Q: The target is a DUF3253 domain-containing protein from Camelimonas.

Target sequence: MQRRRGVGVHLGLEEAARALLRAAGEGELVDPAVIARAVGGEKPEGWGPLMQPLRLALVKLAHDGSVIIYRKGTPADPDTFRGLYKVGRGPNFDVWEI

Starting nanobody: QVQLQESGGGTVQPGGSLKLSCSAAPESFIFIDAVGWFRQAPGQEREFVAGITLGNGRTYYADSVKGRFTISRDNAMNAVYLQMNSVKAEDTAVYYCAAYTGNSGRIRPENADYWGQGTQVTVSS

A model of the two together, with the target as the first chain:
């Protein structure tokens, strides 16, 4: 039986975030605008509106340990950070059991 | 959204080899985080065979297939494979691929987000 995830911007953005963190490699940080462009295209009209929903999705992923929000190269509190940020793999990124 | 299709099944003699493929056409595995191969013989529950995580490329095998089967992935993320070598009669089953989304979880039948329809492997003298 196949299970469908809920439809919405957040699901597409989380998937893109994971795919881009996967492509960047372990230890690498990704600019959220790169993630937004992967979903919304290269024109600012397509990706710009995605930046706020993407921030919310990344905060959710940070709370579950899948990503870490970085400010100026240092992990930041996902509930209080402000300004420019990047994201990296968290301790629960790609952790699977049998 | 994602449709999985297994291929490569058939009849093989004991000691022989088969290569199974799981495709995620038309979209590929780019948004899939892990893949598992499972098998089910008549009257049995679906059992784990092999798994691969697509973040780190880590592989897992059931004890019954270690050293004989190899799970791998296509570099372009179009397919995941199960190479079956030195097959035995007890490997006869319908083989299913399953796909998982999320950063973590369990590669188990109840947690799969997508399933293929299965491909029959029959090991017969």
């Amino acid at each position: 039986m196949q299970r469908r995830r809920g439809v919405g911007v957040h699901l597409g953005l989380e998937e893109a975030a994971r795919a881009l963190l996967r492509a960047a490699g372990e230890g690498e940080l990704v600019d959220p605008a790169v993630i937004a462009r992967a979903v919304g295209g290269e024109k600012p009209e397509g990706w710009g509106p995605l930046m706020q929903p993407l921030r919310l999705a990344l905060v959710k992923l940070a709370h579950d340990g899948s990503v870490i929000i970085y400010r100026k190269g240092t992990p930041a509190d996902p509930d209080t950070f402000r300004g420019l940020y990047k994201v990296g793999r968290g301790p629960n990124f790609d952790v699977w059991e049998i | 959204q994602v449709q999985l299709q297994e291929s490569g099944g058939g009849t093989v003699q004991p000691g022989g080899s088969l290569k199974l493929s799981c495709s995620a056409a038309p979209e590929s595995f780019i948004f899939i985080d892990a893949v598992g191969w499972f098998r089910q013989a008549p009257g049995q529950e679906r059992e784990f065979v092999a798994g691969i995580t697509l973040g780190n490329g880590r592989t897992y095998y059931a004890d019954s297939v270690k050293g004989r089967f190899t799970i791998s992935r296509d570099n372009a993320m179009n397919a995941v494979y199960l190479q079956m070598n030195s097959v035995k009669a007890e490997d006869t089953a319908v083989y299913y691929c399953a796909a998982y989304t999320g950063n973590s979880g369990r590669i188990r039948p109840e947690n799969a987000d997508y399933w293929g329809q299965g491909t029959q492997v029959t090991v017969s003298s």

A: All structures and binding outcomes here are computational predictions, not measurements.

Q: Numbering straight along each chain, what does D33T in the binder's CDR1 do?

A: Predicted affinity falls sharply. Binder D33 forms salt bridges with target R18 and R22, and with threonine the model cannot place the nanobody reliably. A neutral side chain probably leaves these arginines without the negative partner they need.

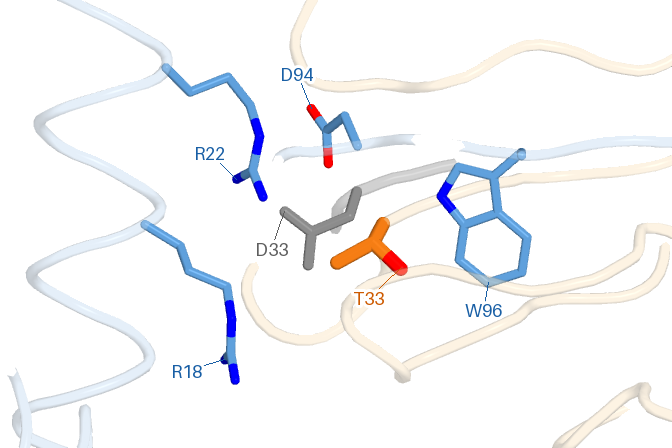
D33T near target R18, R22, D94 and W96, with the old side chain gray, the new one orange and target residues blue. These views use one predicted model apiece and draw its polar contacts as dashes; only those that persist from model to model count as bonds in the text.

Q: What about T53L+G102R, in CDR2 and CDR3?

A: This mutant badly underperforms the starting design in silico. Binder T53 hydrogen-bonds to target D94 and rests against W96, while binder G102 only grazes target R18 and W96. No dependable pose emerges after the swaps. Leucine lacks threonine's hydroxyl and arginine adds bulk, so either could be responsible.

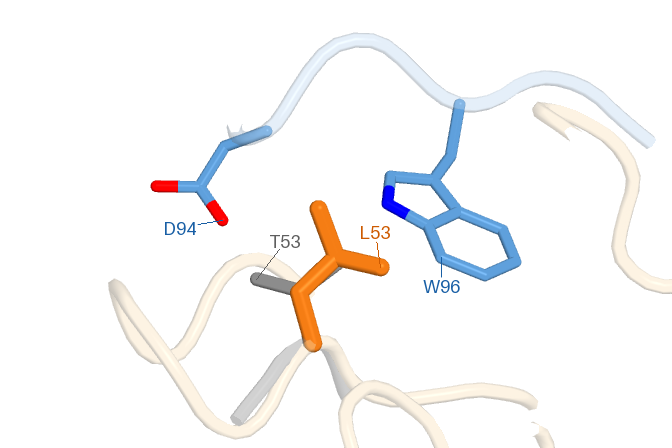
T53L beside target D94 and W96.

Q: And I32M in CDR1?

A: Predicted affinity is essentially unchanged. Both side chains merely brush target R22, so exchanging one hydrophobic residue for another seems to offer little. The starting design remains the current lead.

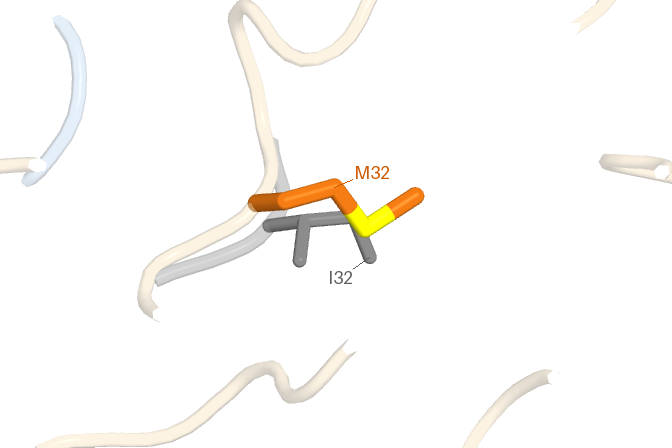
I32M, with no target residue near enough to draw.

Q: How does N111Q in CDR3 fare?

A: It performs about the same in silico and is not kept. Neither amide makes lasting contact with the target, which probably explains why the extra length goes unnoticed.

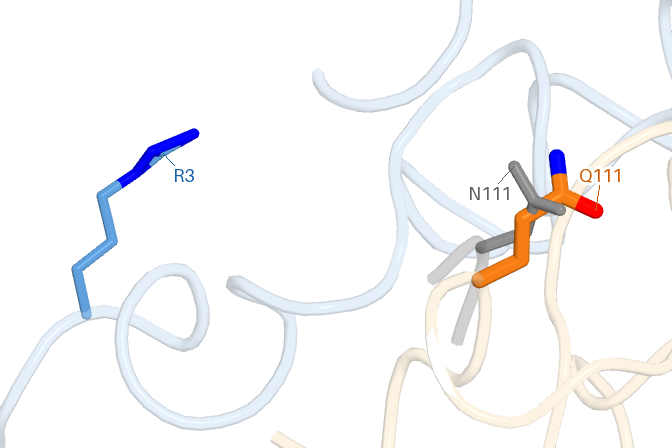
N111Q with target R3.

Q: What happens with G102R+N103H in CDR3?

A: Predicted affinity rises, and this becomes the current lead. Binder N103 lies against target R18, S66 and F93, hydrogen-bonding to S66 and the backbone of D94 and V95. H103 instead contacts target R18 and W96, hydrogen-bonding to W96 and the V95 backbone. Binder R102 only skims target E15 and W96.

Histidine's polar ring may suit its arginine and tryptophan neighbors, though neither swap is tested alone here. The gain comes despite binder N56 losing a hydrogen bond to target D94, and binder S104 and G105 losing contacts with target V95.

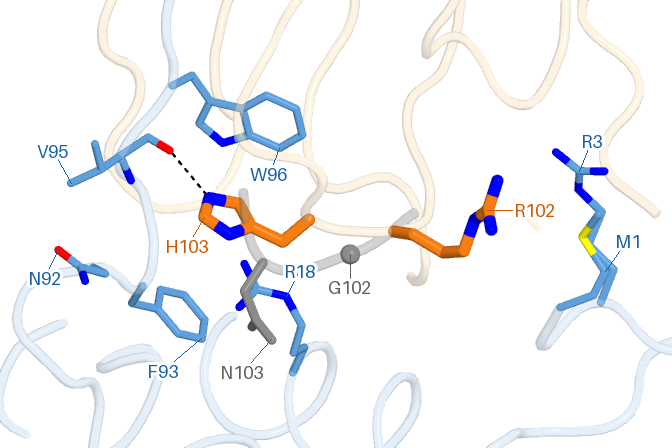
G102R+N103H among target residues including R18, F93, V95 and W96.

Q: What does F31W do in CDR1?

A: It outperforms the current lead in silico and is carried forward. Phenylalanine touches target L11, E15 and A19, whereas tryptophan covers E15, A16 and A19, so the broader ring may fit this helical surface better. In binder CDR2, N56 gains a hydrogen bond to target R89 as G55 loses its own.

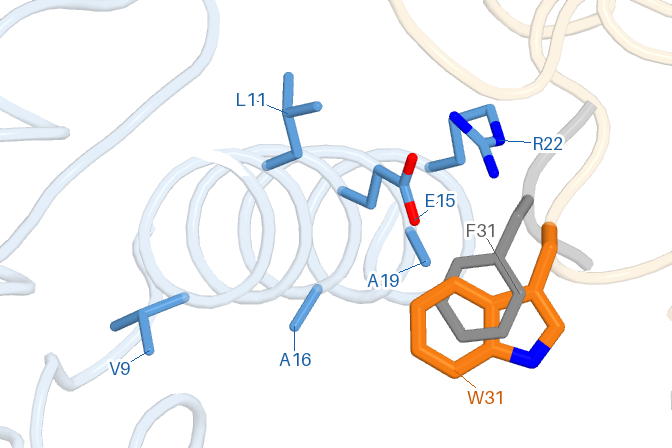
F31W beside target L11, E15, A16 and A19.

Q: And I32V, next door?

A: The model finds it about as likely to bind, so isoleucine stays. Light contact with target R22 becomes a backbone hydrogen bond, but such a bond needs no particular side chain and brings no evident benefit here.

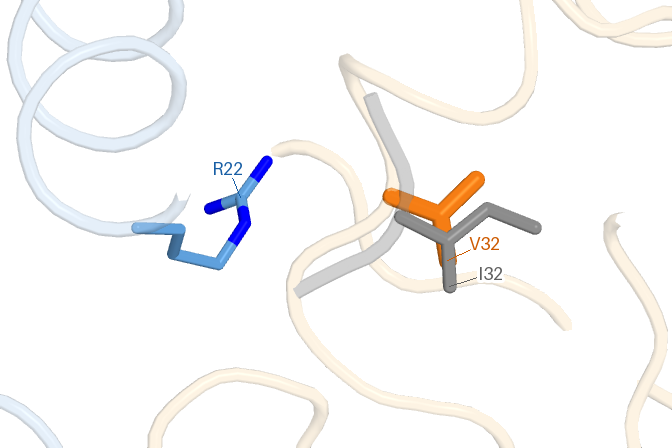
I32V next to target R22.

Q: What comes of T101M in CDR3?

A: The swap is predicted to stabilize the complex and joins the current lead. Threonine hardly reaches target E15, while methionine settles against target L11. Its long, flexible, nonpolar side chain plausibly suits that hydrophobic loop residue. Binder R102 and D113 also gain contact with target V9, and binder G55 regains its bond to target R89.

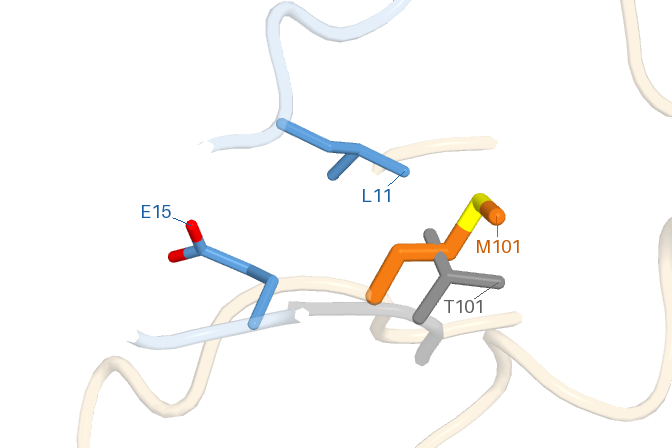
T101M with target L11 and E15.

Q: How about R102Y+H103T in the same loop?

A: This mutant is much less likely to bind, by the model. Binder R102 lies along target V9 and E15, but tyrosine leans on target R18 instead. T103 keeps none of histidine's steady contacts with target R18, V95 and W96. Losing the positive charge near E15, the ring near W96, or both could explain the drop.

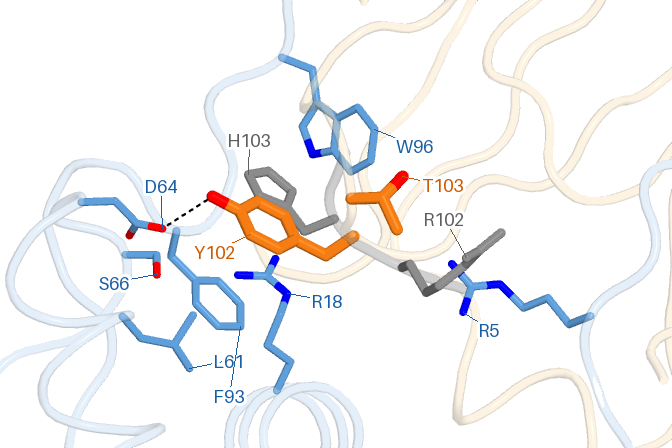
R102Y+H103T amid target residues including R18, S66, F93 and W96.

Q: What about N56I+H103N, in CDR2 and CDR3?

A: Predicted affinity drops steeply. In the current lead, binder N56 hydrogen-bonds to target R89 and D94, and binder H103 engages target R18, V95 and W96. Isoleucine puts a nonpolar group beside charged residues, and asparagine removes the ring. With no trustworthy pose for the mutant, the cause stays uncertain.

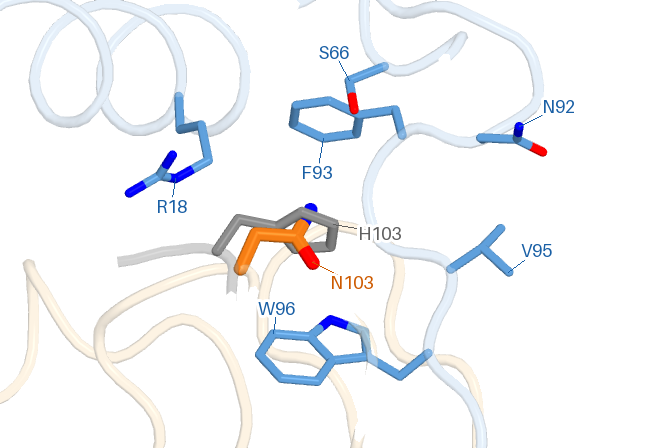
H103N near target R18, S66, V95 and W96.

Q: And Y60I+Y100W, also spanning CDR2 and CDR3?

A: Together they are predicted to destabilize the complex severely. Binder Y60 hydrogen-bonds to the backbone of target D94 and W96 and contacts W96 and I98; isoleucine retains only the W96 contact. Binder position 100 touches target W96 with either ring, but the pose shifts and CDR1 loses contacts with target L11 and R22. The missing hydroxyl or crowding by tryptophan may be to blame.

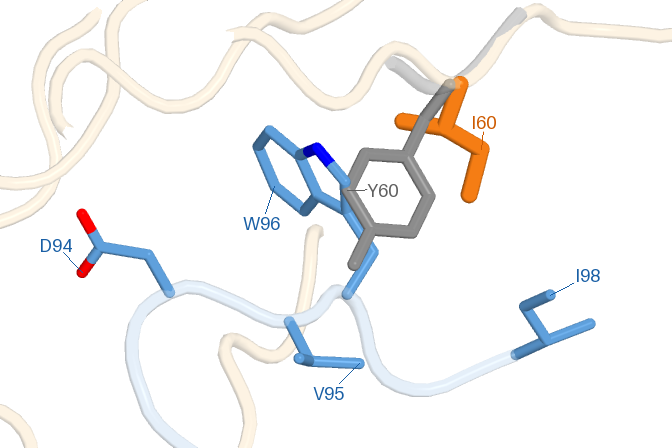
Y60I alongside target D94, V95, W96 and I98.

Q: What does L54D+M101K do in those loops?

A: It underperforms by a wide margin in silico. Binder L54 scarcely meets target R22, while D54 forms a salt bridge with target R89 but sits near the negative D94. Binder K101 trades methionine's contact with target L11 for a salt bridge to E15. The pose shifts, loosening CDR1's hold on target R22. The new salt bridges apparently cannot offset the repulsion and lost contacts.

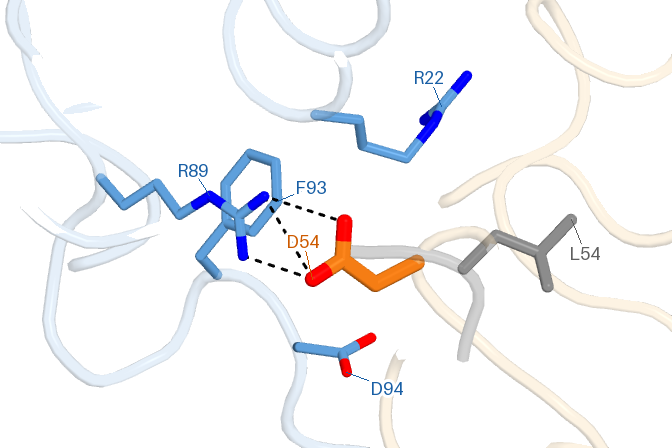
L54D among target R22, R89, F93 and D94.

Q: How does I32D+N56Y, in CDR1 and CDR2, compare?

A: Binding becomes far less likely, by the model. In the current lead, binder I32's backbone bonds to target R22, and binder N56 bonds to target R89 and D94. The mutant has no reliable placement. Tyrosine may be too bulky, or the new charge may disturb CDR1, but the contacts cannot settle this.

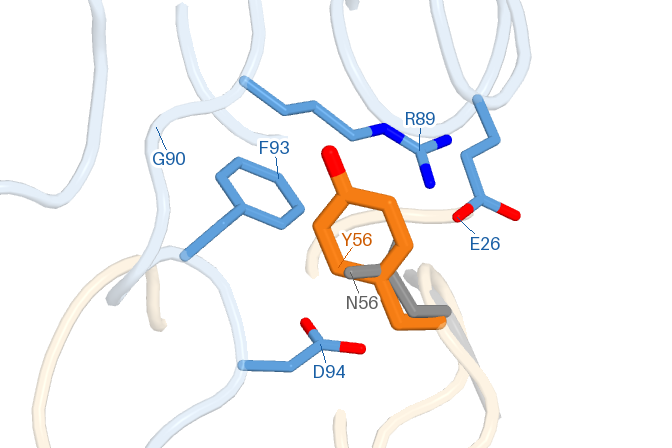
N56Y overlaid on the earlier design's pose, near target E26, R89, F93 and D94.

Q: What about G55Q+Y60I, both in CDR2?

A: Predicted affinity falls a long way. Binder G55's backbone bonds to target R89, and binder Y60 holds target D94, W96 and I98; the mutant yields no convincing complex. Glutamine may restrict the loop's shape. Y60I has now appeared in two poor mutants, which casts suspicion on it without isolating it.

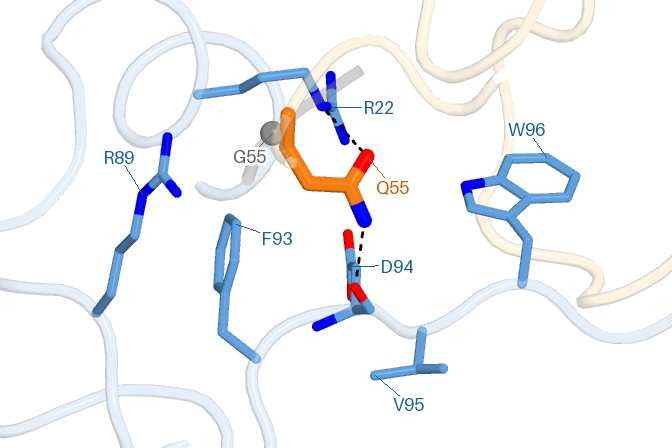
G55Q with target residues including R22, R89 and D94.

Q: What does R102G in CDR3 show?

A: Restoring glycine is predicted to destabilize the complex greatly. Arginine's contacts with target V9 and E15 give way to glancing ones with R18 and W96, and binder R58 loses contact with target D94. This lone swap shows that R102 matters in the current lead, probably through its reach and its positive charge near E15.

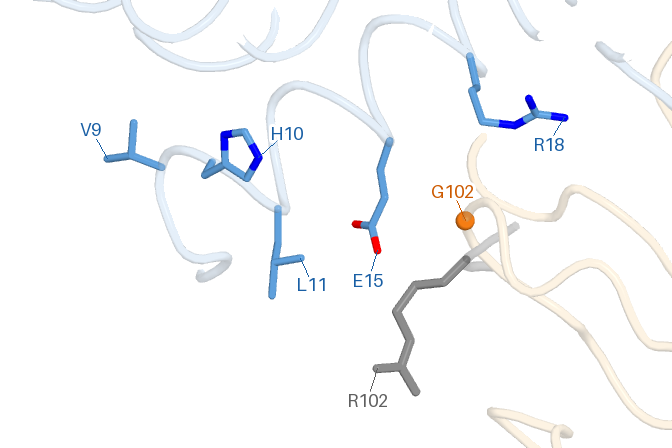
R102G near target V9, L11, E15 and R18.

Q: And N56G+R106P, in CDR2 and CDR3?

A: The pair outperforms in silico and becomes the current lead. Binder G56 keeps the backbone bond to target D94 but gives up asparagine's bond to target R89. Binder P106 replaces a salt bridge to target E97 with close contact against E97 and I98. Glycine may ease a turn and proline may steady CDR3, though their contributions cannot be separated.

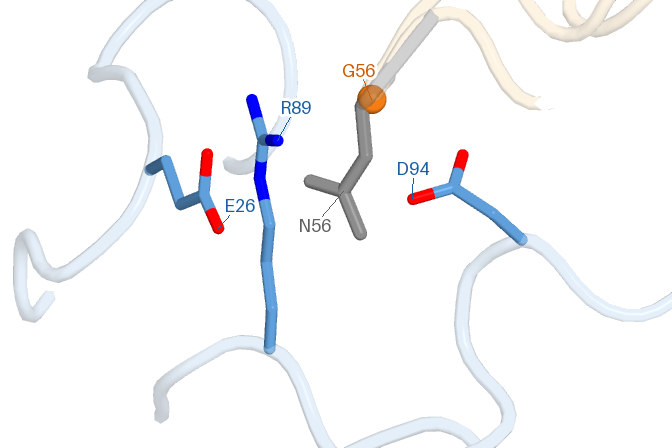
N56G beside target E26, R89 and D94.

Q: What happens with G56N+H103N?

A: Predicted affinity is much lower. Binder N56 recovers its bond to target R89. Binder N103 keeps histidine's contacts with target V95 and W96 but loses R18, and binder D113 leaves target V9. Since earlier leads tolerate N56, losing histidine seems the likelier cause, though that is an inference.

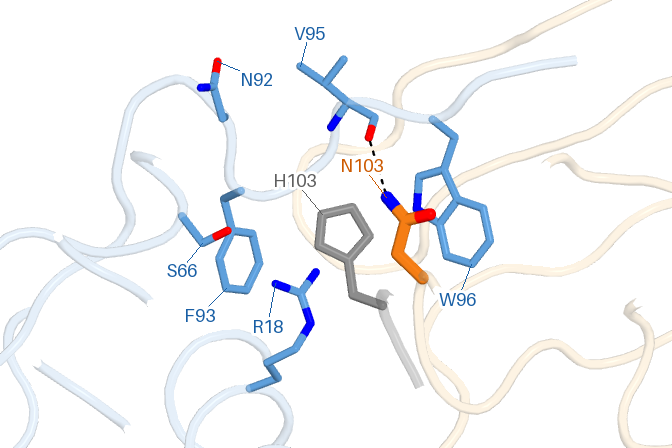
H103N with target R18, F93, V95 and W96.

Q: How does R58H in CDR2 fare?

A: It underperforms heavily in silico. Binder R58 rests against target D94, which the shorter, mostly neutral histidine hardly reaches. Binder Y60 also loses its bond to that residue's backbone, and CDR3 loses contacts with target I98 and V9. Length and positive charge probably both help beside this aspartate.

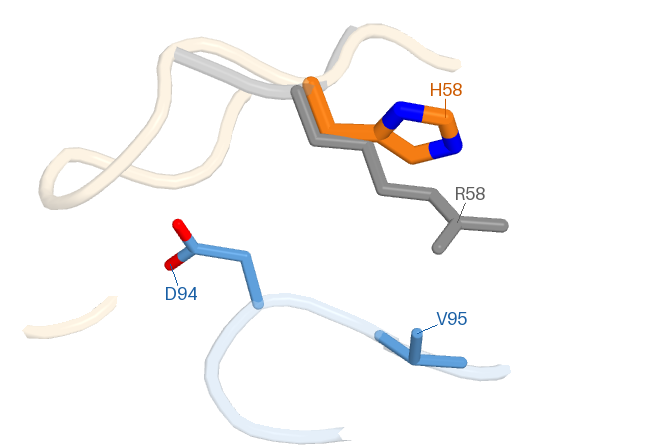
R58H next to target D94 and V95.

Q: And T53N in the same loop?

A: By the model, this mutant is far less likely to bind. Binder T53 hydrogen-bonds to target D94 and fits against D94 and W96, while asparagine gives no dependable pose. Polarity alone seems insufficient. Threonine's compact, branched shape may matter too, consistent with the mutant containing T53L.

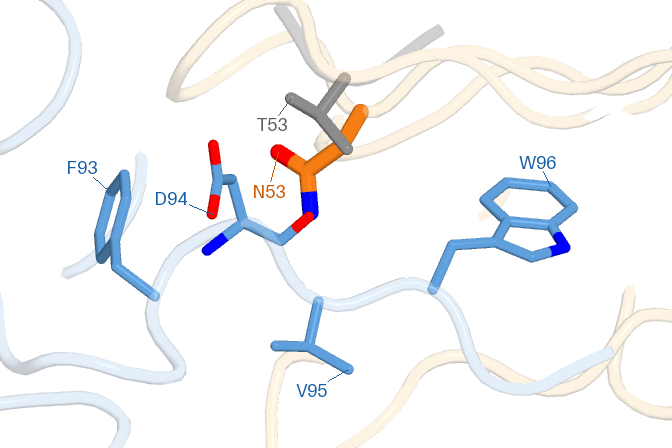
T53N near target F93, D94, V95 and W96.

Q: Which design comes out best overall?

A: The one carrying F31W+N56G+T101M+G102R+N103H+R106P, whose predicted affinity is far above the starting design's and whose interface is modelled with confidence.

Final sequence: QVQLQESGGGTVQPGGSLKLSCSAAPESFIWIDAVGWFRQAPGQEREFVAGITLGGGRTYYADSVKGRFTISRDNAMNAVYLQMNSVKAEDTAVYYCAAYMRHSGPIRPENADYWGQGTQVTVSS

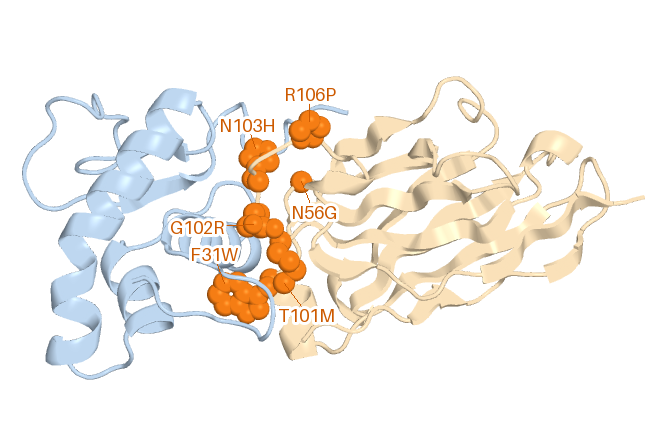
The whole final complex, with the target pale blue, the binder pale orange and side chains that differ from the start as orange spheres.

Q: What does this target want from a binder?

A: On the target's helical face, the predictions favor an acidic binder D33 against target R18 and R22, and a broad aromatic W31 over target L11, A16 and A19. Nearby, they favor long side chains: hydrophobic M101 on target L11 and positive R102 by target E15.

Along the target's tail, they favor surrounding W96 with binder A34, T53, Y60, Y100, H103 and I107, with histidine also reaching target R18. Target D94 is best served by binder T53's hydroxyl, R58's long basic side chain and the backbone at position 56. Binder P106, I107 and R108 hold target E97 and I98 through close fit and backbone hydrogen bonds.

Conservative swaps at binder positions 32 and 111 make little predicted difference. The predictions argue against replacing D33, T53, R58 or R102 and, less directly because the swaps come paired, against losing Y60 or H103, putting bulky residues at 55 or 56, or placing an acid beside target D94 for the sake of a salt bridge.